# Substitutions in a minibinder against a Sphingobium protein

The target is a limonene-1,2-epoxide hydrolase domain-containing protein from Sphingobium, and the sequence used may be just one domain of it.

Target sequence: MATPIETVTAFFSGWTGGPGALQELIAKYFTPETVWETIGSETTYGIDQAIDLCNRLENDAPPFKFVLEWSAIAADGDMVLSERIDHYYNLDGSKRTMIKCMAICQVRDGKIVMWRDYFNHSDWAAVLQAPEVAA

The starting design is a 92-residue minibinder: SELTFEEKVEEIVDKLAKMFFIYRDHGYFENYDEDEDVDEEEFERVMRPEMRKQVLYYFPDLSEDAQEALAEYLLGLLYSRVRALEAAARAR

Computed backbone of the complex, before any changes:
């Protein structure tokens, strides 16, 4: 049986596969009861709402390449706490932005039953807009 | 080294075949159950936007017209792959 940290790192490590990657991970790791909360923004309940949210986010932003970098990760029982940096690149490889995010995930039987993200919402606006090319 | 054209196509088709079954299992197809082949028109309605996203991601330097033509071609390959996978599943 994977530890809570192993479950969370396996989940997030798959996110870098381009469009549709997170939806596939959600189908594998979420349950019908999973709560995915972005503090100050949207909360989804279960798998269907989470997949729909991913589709909407992918449709709202200019296409990007995504790279996740862990700052720290630790477990307290079945709760996994972390800080990560979400790096967003334009498809030509130029940097668009980055978002520092803290999270807590609850793991039960190798599944994520709760995922809560904390980040500065003004940083998300930069993901939605392609930056000017630097001279 | 960089992926070849064929390697990109295989990654797209493999990913979207999985996505098709995820969408089937989560009610994205109308008037469908797992004992019936998906209607081609309904398949294209649901999967064409997904294919466009993949083509843009893997082939960002193609013109818009070329991307659309490639997406249409790959959608046909995907439909064939899905039909084969559905047939194999029923034979088990």

The site on the target includes a loop running through G18, P19 and G20, helical surface from Q23 to A27 and from I47 to N59, and a patch around P63, K65 and L91. The binder meets it mainly with helices 1 and 2.

All structures and binding outcomes here are computed predictions, and none is measured in an experiment. Each trial makes a substitution in the incumbent, the best binder so far, and is judged against it.

## 1. K53Q

Is the K53Q variant predicted to be the better binder?

No, it is predicted to be far worse. In helix 2 of the binder, K53 rests against target P19 and forms a salt bridge with target E58. Glutamine is shorter and uncharged, so it probably cannot fill both roles, and the variant finds no reliable placement on the target.

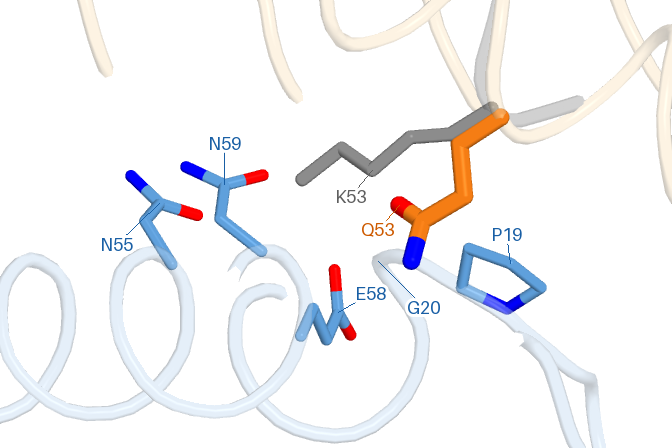
K53Q is overlaid on the incumbent's pose near target P19 and E58, with the old side chain gray, the new one orange and target residues blue. In every panel, a dashed line is a polar contact in that particular model; some don't hold up in repeat predictions, and the text doesn't count them.

## 2. M19Q

Could M19Q give the binder a tighter hold on the target?

No, the predicted hold is looser. M19, in helix 1, lies against target G20 and Q23, whereas glutamine only grazes target G20 and N55. Binder K15 also loses its hydrogen bond to the target's P19 backbone. A polar amide seems a poor replacement for methionine's flexible, nonpolar end.

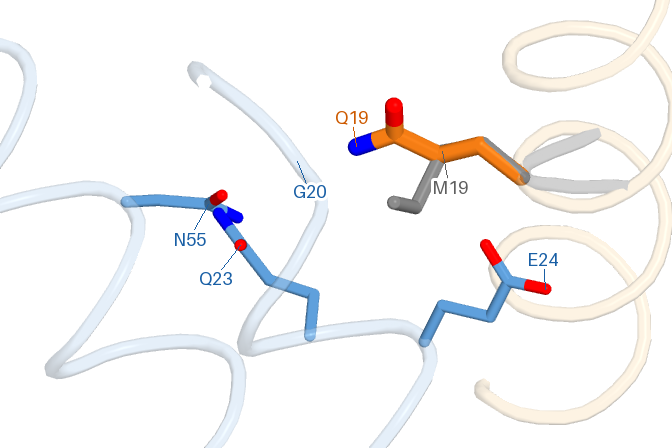
M19Q is shown with target G20, Q23, E24 and N55.

## 3. K15R

Is predicted binding stronger or weaker with K15R?

Neither, as it comes out about equal. K15, in helix 1, hydrogen bonds to the backbone of target G17 and P19. Arginine instead leans on target G20 and A21 and forms a salt bridge with E24. The two sets of contacts appear to be an even trade, and lysine stays.

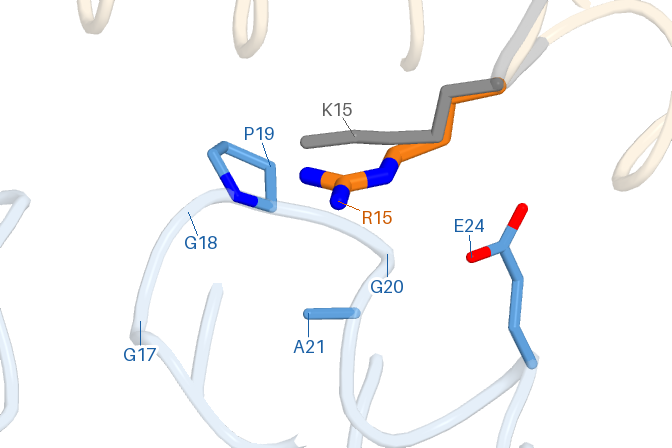
K15R is shown with target G17, P19, G20, A21 and E24.

## 4. K18P

Where does the K18P variant land relative to the incumbent?

It lands far below in predicted binding. The salt bridge from binder K18 to target E24 disappears, and proline makes no lasting contact. Neighbors shift too: binder I22 leaves target E24 and touches I51, while binder H26 loses target I47. Proline lacks a backbone NH, so it may distort helix 1 as well as removing the charge.

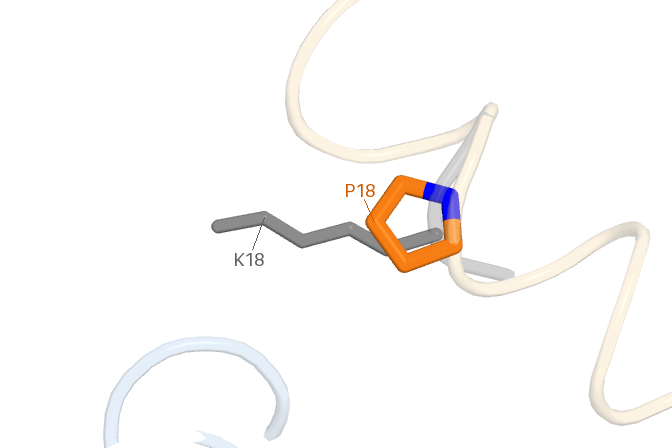
K18P is shown with the old binder laid onto the new pose and no target residue close enough to draw.

## 5. Y57I

How would Y57I change the interaction with the target?

It is predicted to weaken it greatly. Y57, in helix 2, spreads across target G18, P19, K65 and L91. With isoleucine, no dependable complex emerges. The short, branched side chain is hydrophobic but probably cannot cover the same surface as a flat ring.

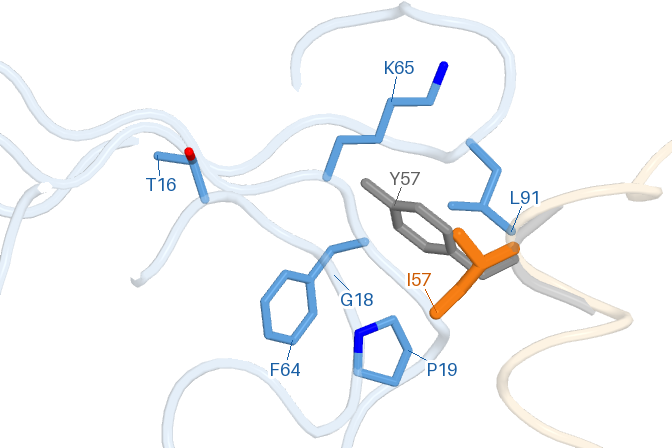
Y57I is overlaid on the incumbent's pose near target G18, P19, K65 and L91.

## 6. E50R

Does E50R make for a better predicted binder?

No, the two are comparable. Binder E50, in helix 2, sits near the like charge of target E58. Arginine removes that pairing but only brushes target N55. Binder Y28 and K53 gain hydrogen bonds to target N55 and N59, respectively, while K53 loses its salt bridge and K15 its bonds to the target backbone. Gains and losses seem to cancel, and glutamate stays.

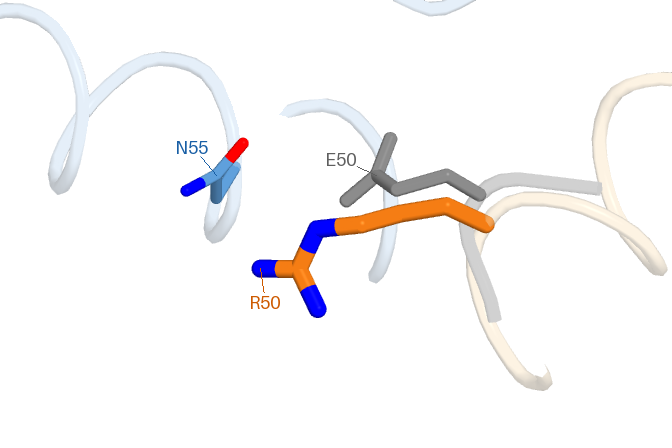
E50R is shown beside target N55.

## 7. I22M

Could I22M tighten the binder's grip?

No, the modelled grip is looser. I22, in helix 1, nestles against target E24 and A27. Methionine keeps A27 but trades E24 for Q23 and I51, and binder M19 loses its own contact with target Q23. The longer chain may disturb a fit that suits compact isoleucine.

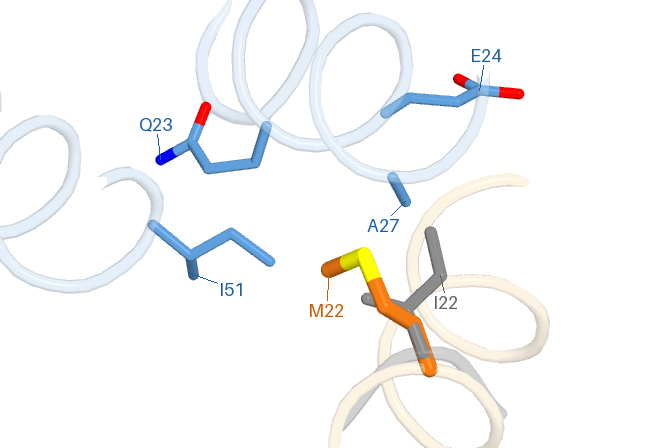
I22M is shown with target Q23, E24, A27 and I51.

## 8. Y57R

Which word fits predicted binding with Y57R, stronger or weaker?

Weaker, by a wide margin. The variant has no trustworthy binding arrangement. Arginine has the length to replace tyrosine, but it would put a flexible, positive group among target P19, L91 and the likewise positive K65. Together with Y57I, this suggests that the ring's shape matters.

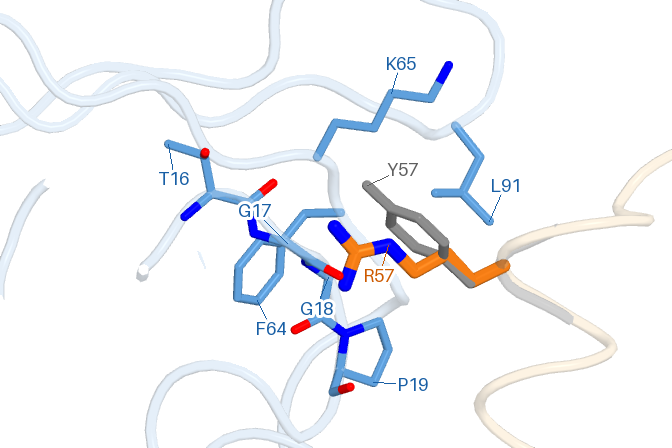
Y57R is overlaid on the incumbent's pose near target G18, P19, K65 and L91.

## 9. E50P

Where does E50P place the design against the incumbent?

It places it above in predicted binding, and this variant becomes the incumbent. Proline makes no consistent target contact, but the negative charge near target E58 is gone, and binder K53 now also packs against E58. Since E50R removes that charge without a gain, relief of repulsion is unlikely to be the whole story. Proline may also shape helix 2 in a way that positions K53.

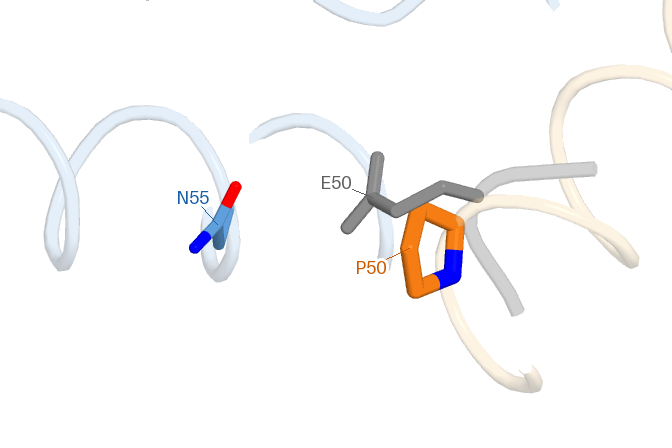
E50P is shown beside target N55.

## 10. H26F

What would H26F do to the interaction?

It is expected to weaken it. In the new incumbent, H26 of helix 1 touches target I47, D48 and I51 and hydrogen bonds to D48. Phenylalanine stays against I47 and D48 but cannot make that bond, and both it and binder Y28 lose touch with target I51. This partly acidic patch appears to prefer a polar ring.

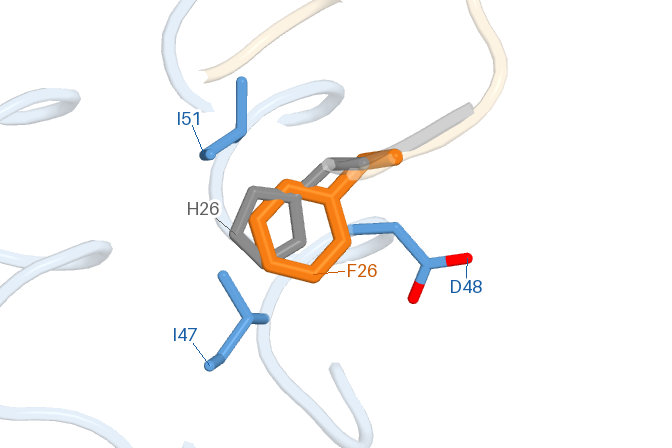
H26F is shown with target I47, D48 and I51.

## 11. M19V

Is the M19V variant the better binder in the prediction?

No, it is much worse. Methionine reaches target G20 and Q23, while valine keeps no stable contact. Binder K18 regains a salt bridge with target E24, which had faded in the incumbent, but this does not make up the loss. Valine is probably too short, and its branching is also unfavorable in a helix.

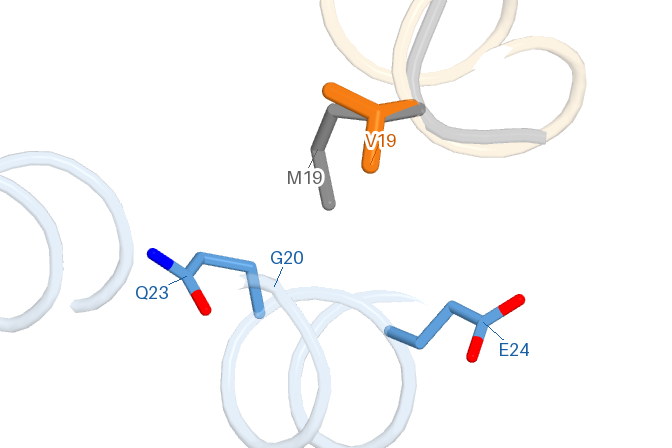
M19V is shown with target G20, Q23 and E24.

## 12. Y57A

Could Y57A make the binder hold on more tightly?

No, the computed hold is far looser, with no convincing docked structure. Alanine strips away the ring that covers target G18, P19 and L91 in the incumbent. Its methyl group would leave that surface largely bare, which again points to the ring as an anchor.

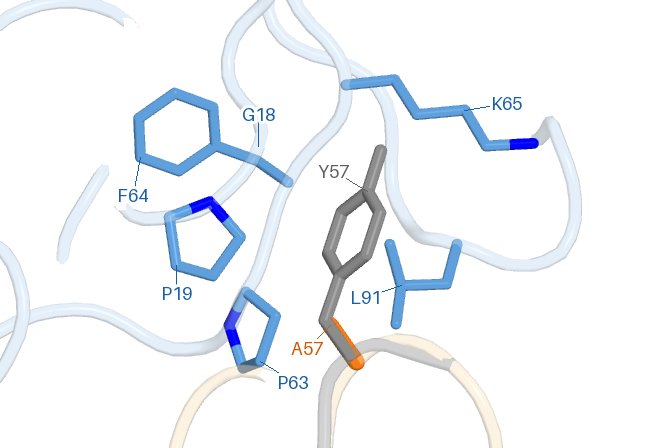
Y57A is overlaid on the incumbent's pose near target G18, P19 and L91.

## 13. M19K

Is binding expected to be stronger or weaker with M19K?

It is expected to be much weaker, and the variant's position on the target is uncertain. Lysine has roughly methionine's reach but would bring a charge to the contact with target G20 and Q23. With glutamine and valine also falling short, the position seems to need both length and nonpolar character.

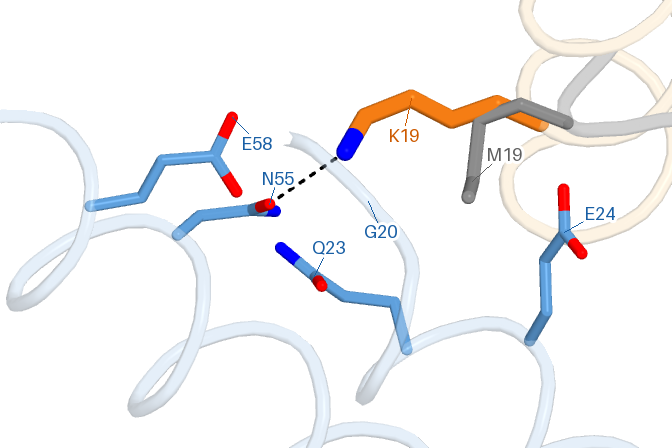
M19K is shown with target G20, Q23, E24, N55 and E58.

## 14. K53Y

Where does the K53Y variant stand relative to the incumbent?

It stands far below in predicted binding and has no reliable pose. The incumbent's K53 lies against target P19 and E58 and hydrogen bonds to the E58 backbone. Tyrosine is bulky and, like glutamine, neutral, so a slender positive side chain appears to suit this spot better.

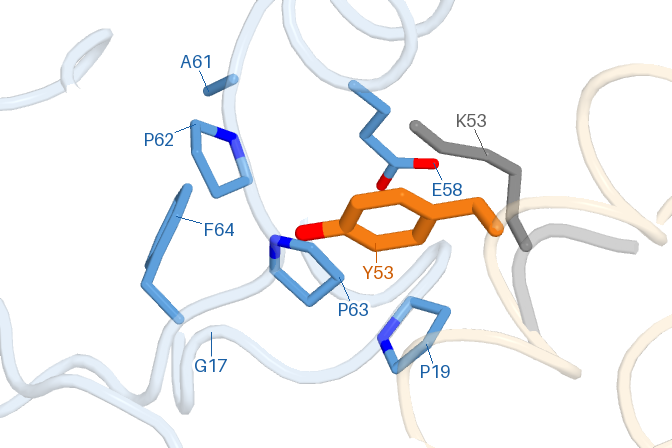
K53Y is shown with target P19, E58 and P63 among nearby residues.

## 15. Y28R

How would Y28R affect the interaction?

It would weaken it, according to the prediction. Y28, in the binder loop after helix 1, rests on target I51 and hydrogen bonds to N55. Arginine gives up both for a salt bridge with target D52, which apparently is worth less than the contacts it replaces.

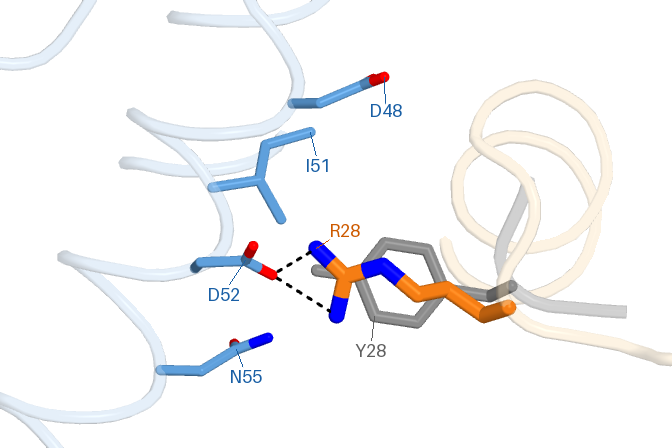
Y28R is shown with target D48, I51, D52 and N55.

## 16. K18R

Is K18R predicted to give a better binder?

Yes, it is predicted to be better, and it joins E50P in the incumbent. Binder K18 only skims target E24 in the E50P design, whereas arginine forms a salt bridge with it. Binder M19 also shifts from target G20 to E24. Arginine's longer reach and broad charged end probably engage the carboxylate more readily.

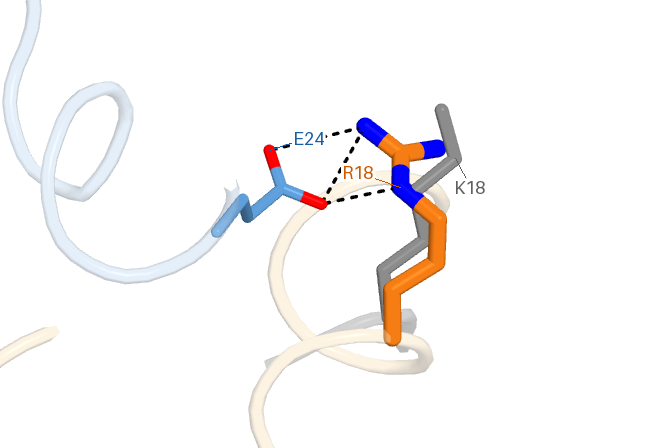
K18R is shown with target E24.

## 17. P50K

Could P50K secure a tighter hold?

No, the predicted hold loosens. Neither proline nor lysine keeps a contact with the target here, but binder K53 loses its salt bridge with target E58 and its hydrogen bond to the N55 backbone. E50R costs the same salt bridge, so a positive residue at this position may unsettle K53, or proline's rigidity may help hold it in place.

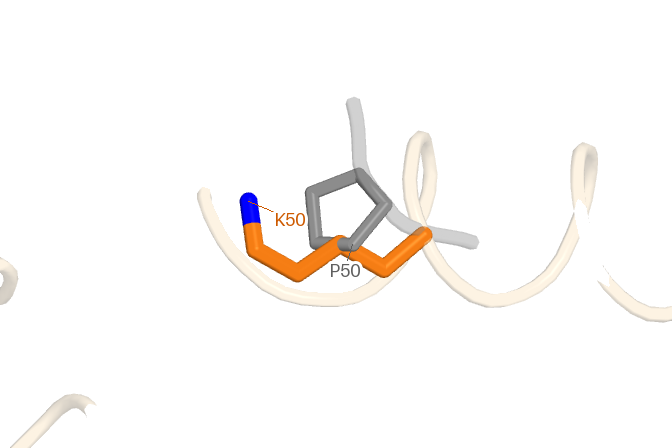
P50K is shown with no target residue close enough to draw.

## 18. Y28Q

Does Y28Q leave predicted binding stronger or weaker?

Neither, as it is about level. Unlike arginine, glutamine preserves tyrosine's contact with target I51 and hydrogen bond to N55, and it adds a bond to the target's D48 backbone. Binder K15 and Y23 gain contacts, while K53 loses its salt bridge and hydrogen bonds. These changes may offset one another, and tyrosine stays.

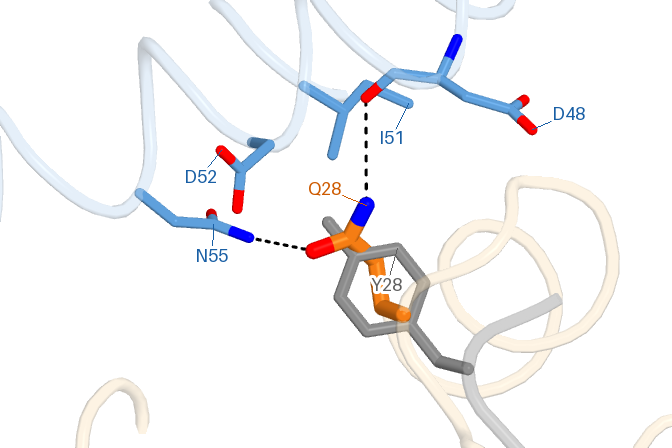
Y28Q is shown with target D48, I51, D52 and N55.

## The resulting design

The best design overall is K18R/E50P. It is predicted to bind better than the starting design, and its interface is modelled with confidence.

Final sequence: SELTFEEKVEEIVDKLARMFFIYRDHGYFENYDEDEDVDEEEFERVMRPPMRKQVLYYFPDLSEDAQEALAEYLLGLLYSRVRALEAAARAR

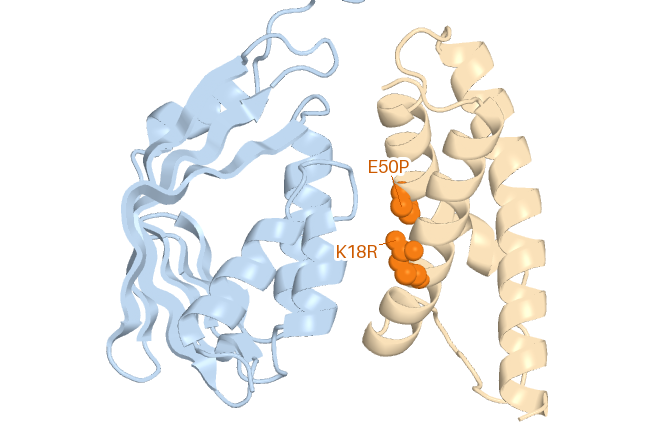
The whole final complex is shown with the target pale blue, the binder pale orange and the K18R/E50P side chains as orange spheres.

## What this target wants from a binder

The predictions favor three binder side chains above all: the aromatic Y57 over target G18, P19 and L91, the slender positive K53 between target P19 and E58, and the long nonpolar M19 against target Q23. Every replacement tried at these positions lowers predicted binding, usually by a lot.

Around them, the predictions favor arginine at binder position 18 to pair with target E24, compact isoleucine at 22 against target A27, and histidine at 26 to hydrogen bond with target D48. Position 28 accepts tyrosine or glutamine, both of which touch target I51 and bond to N55, and position 15 accepts lysine or arginine. At position 50, proline does better than any charged residue tried, apparently by an indirect effect.

The predictions argue against proline at position 18 of helix 1, short or polar replacements for M19, neutral replacements for K53, and loss of the ring at 57. They also caution against trading an existing fit for a new salt bridge, as Y28R does.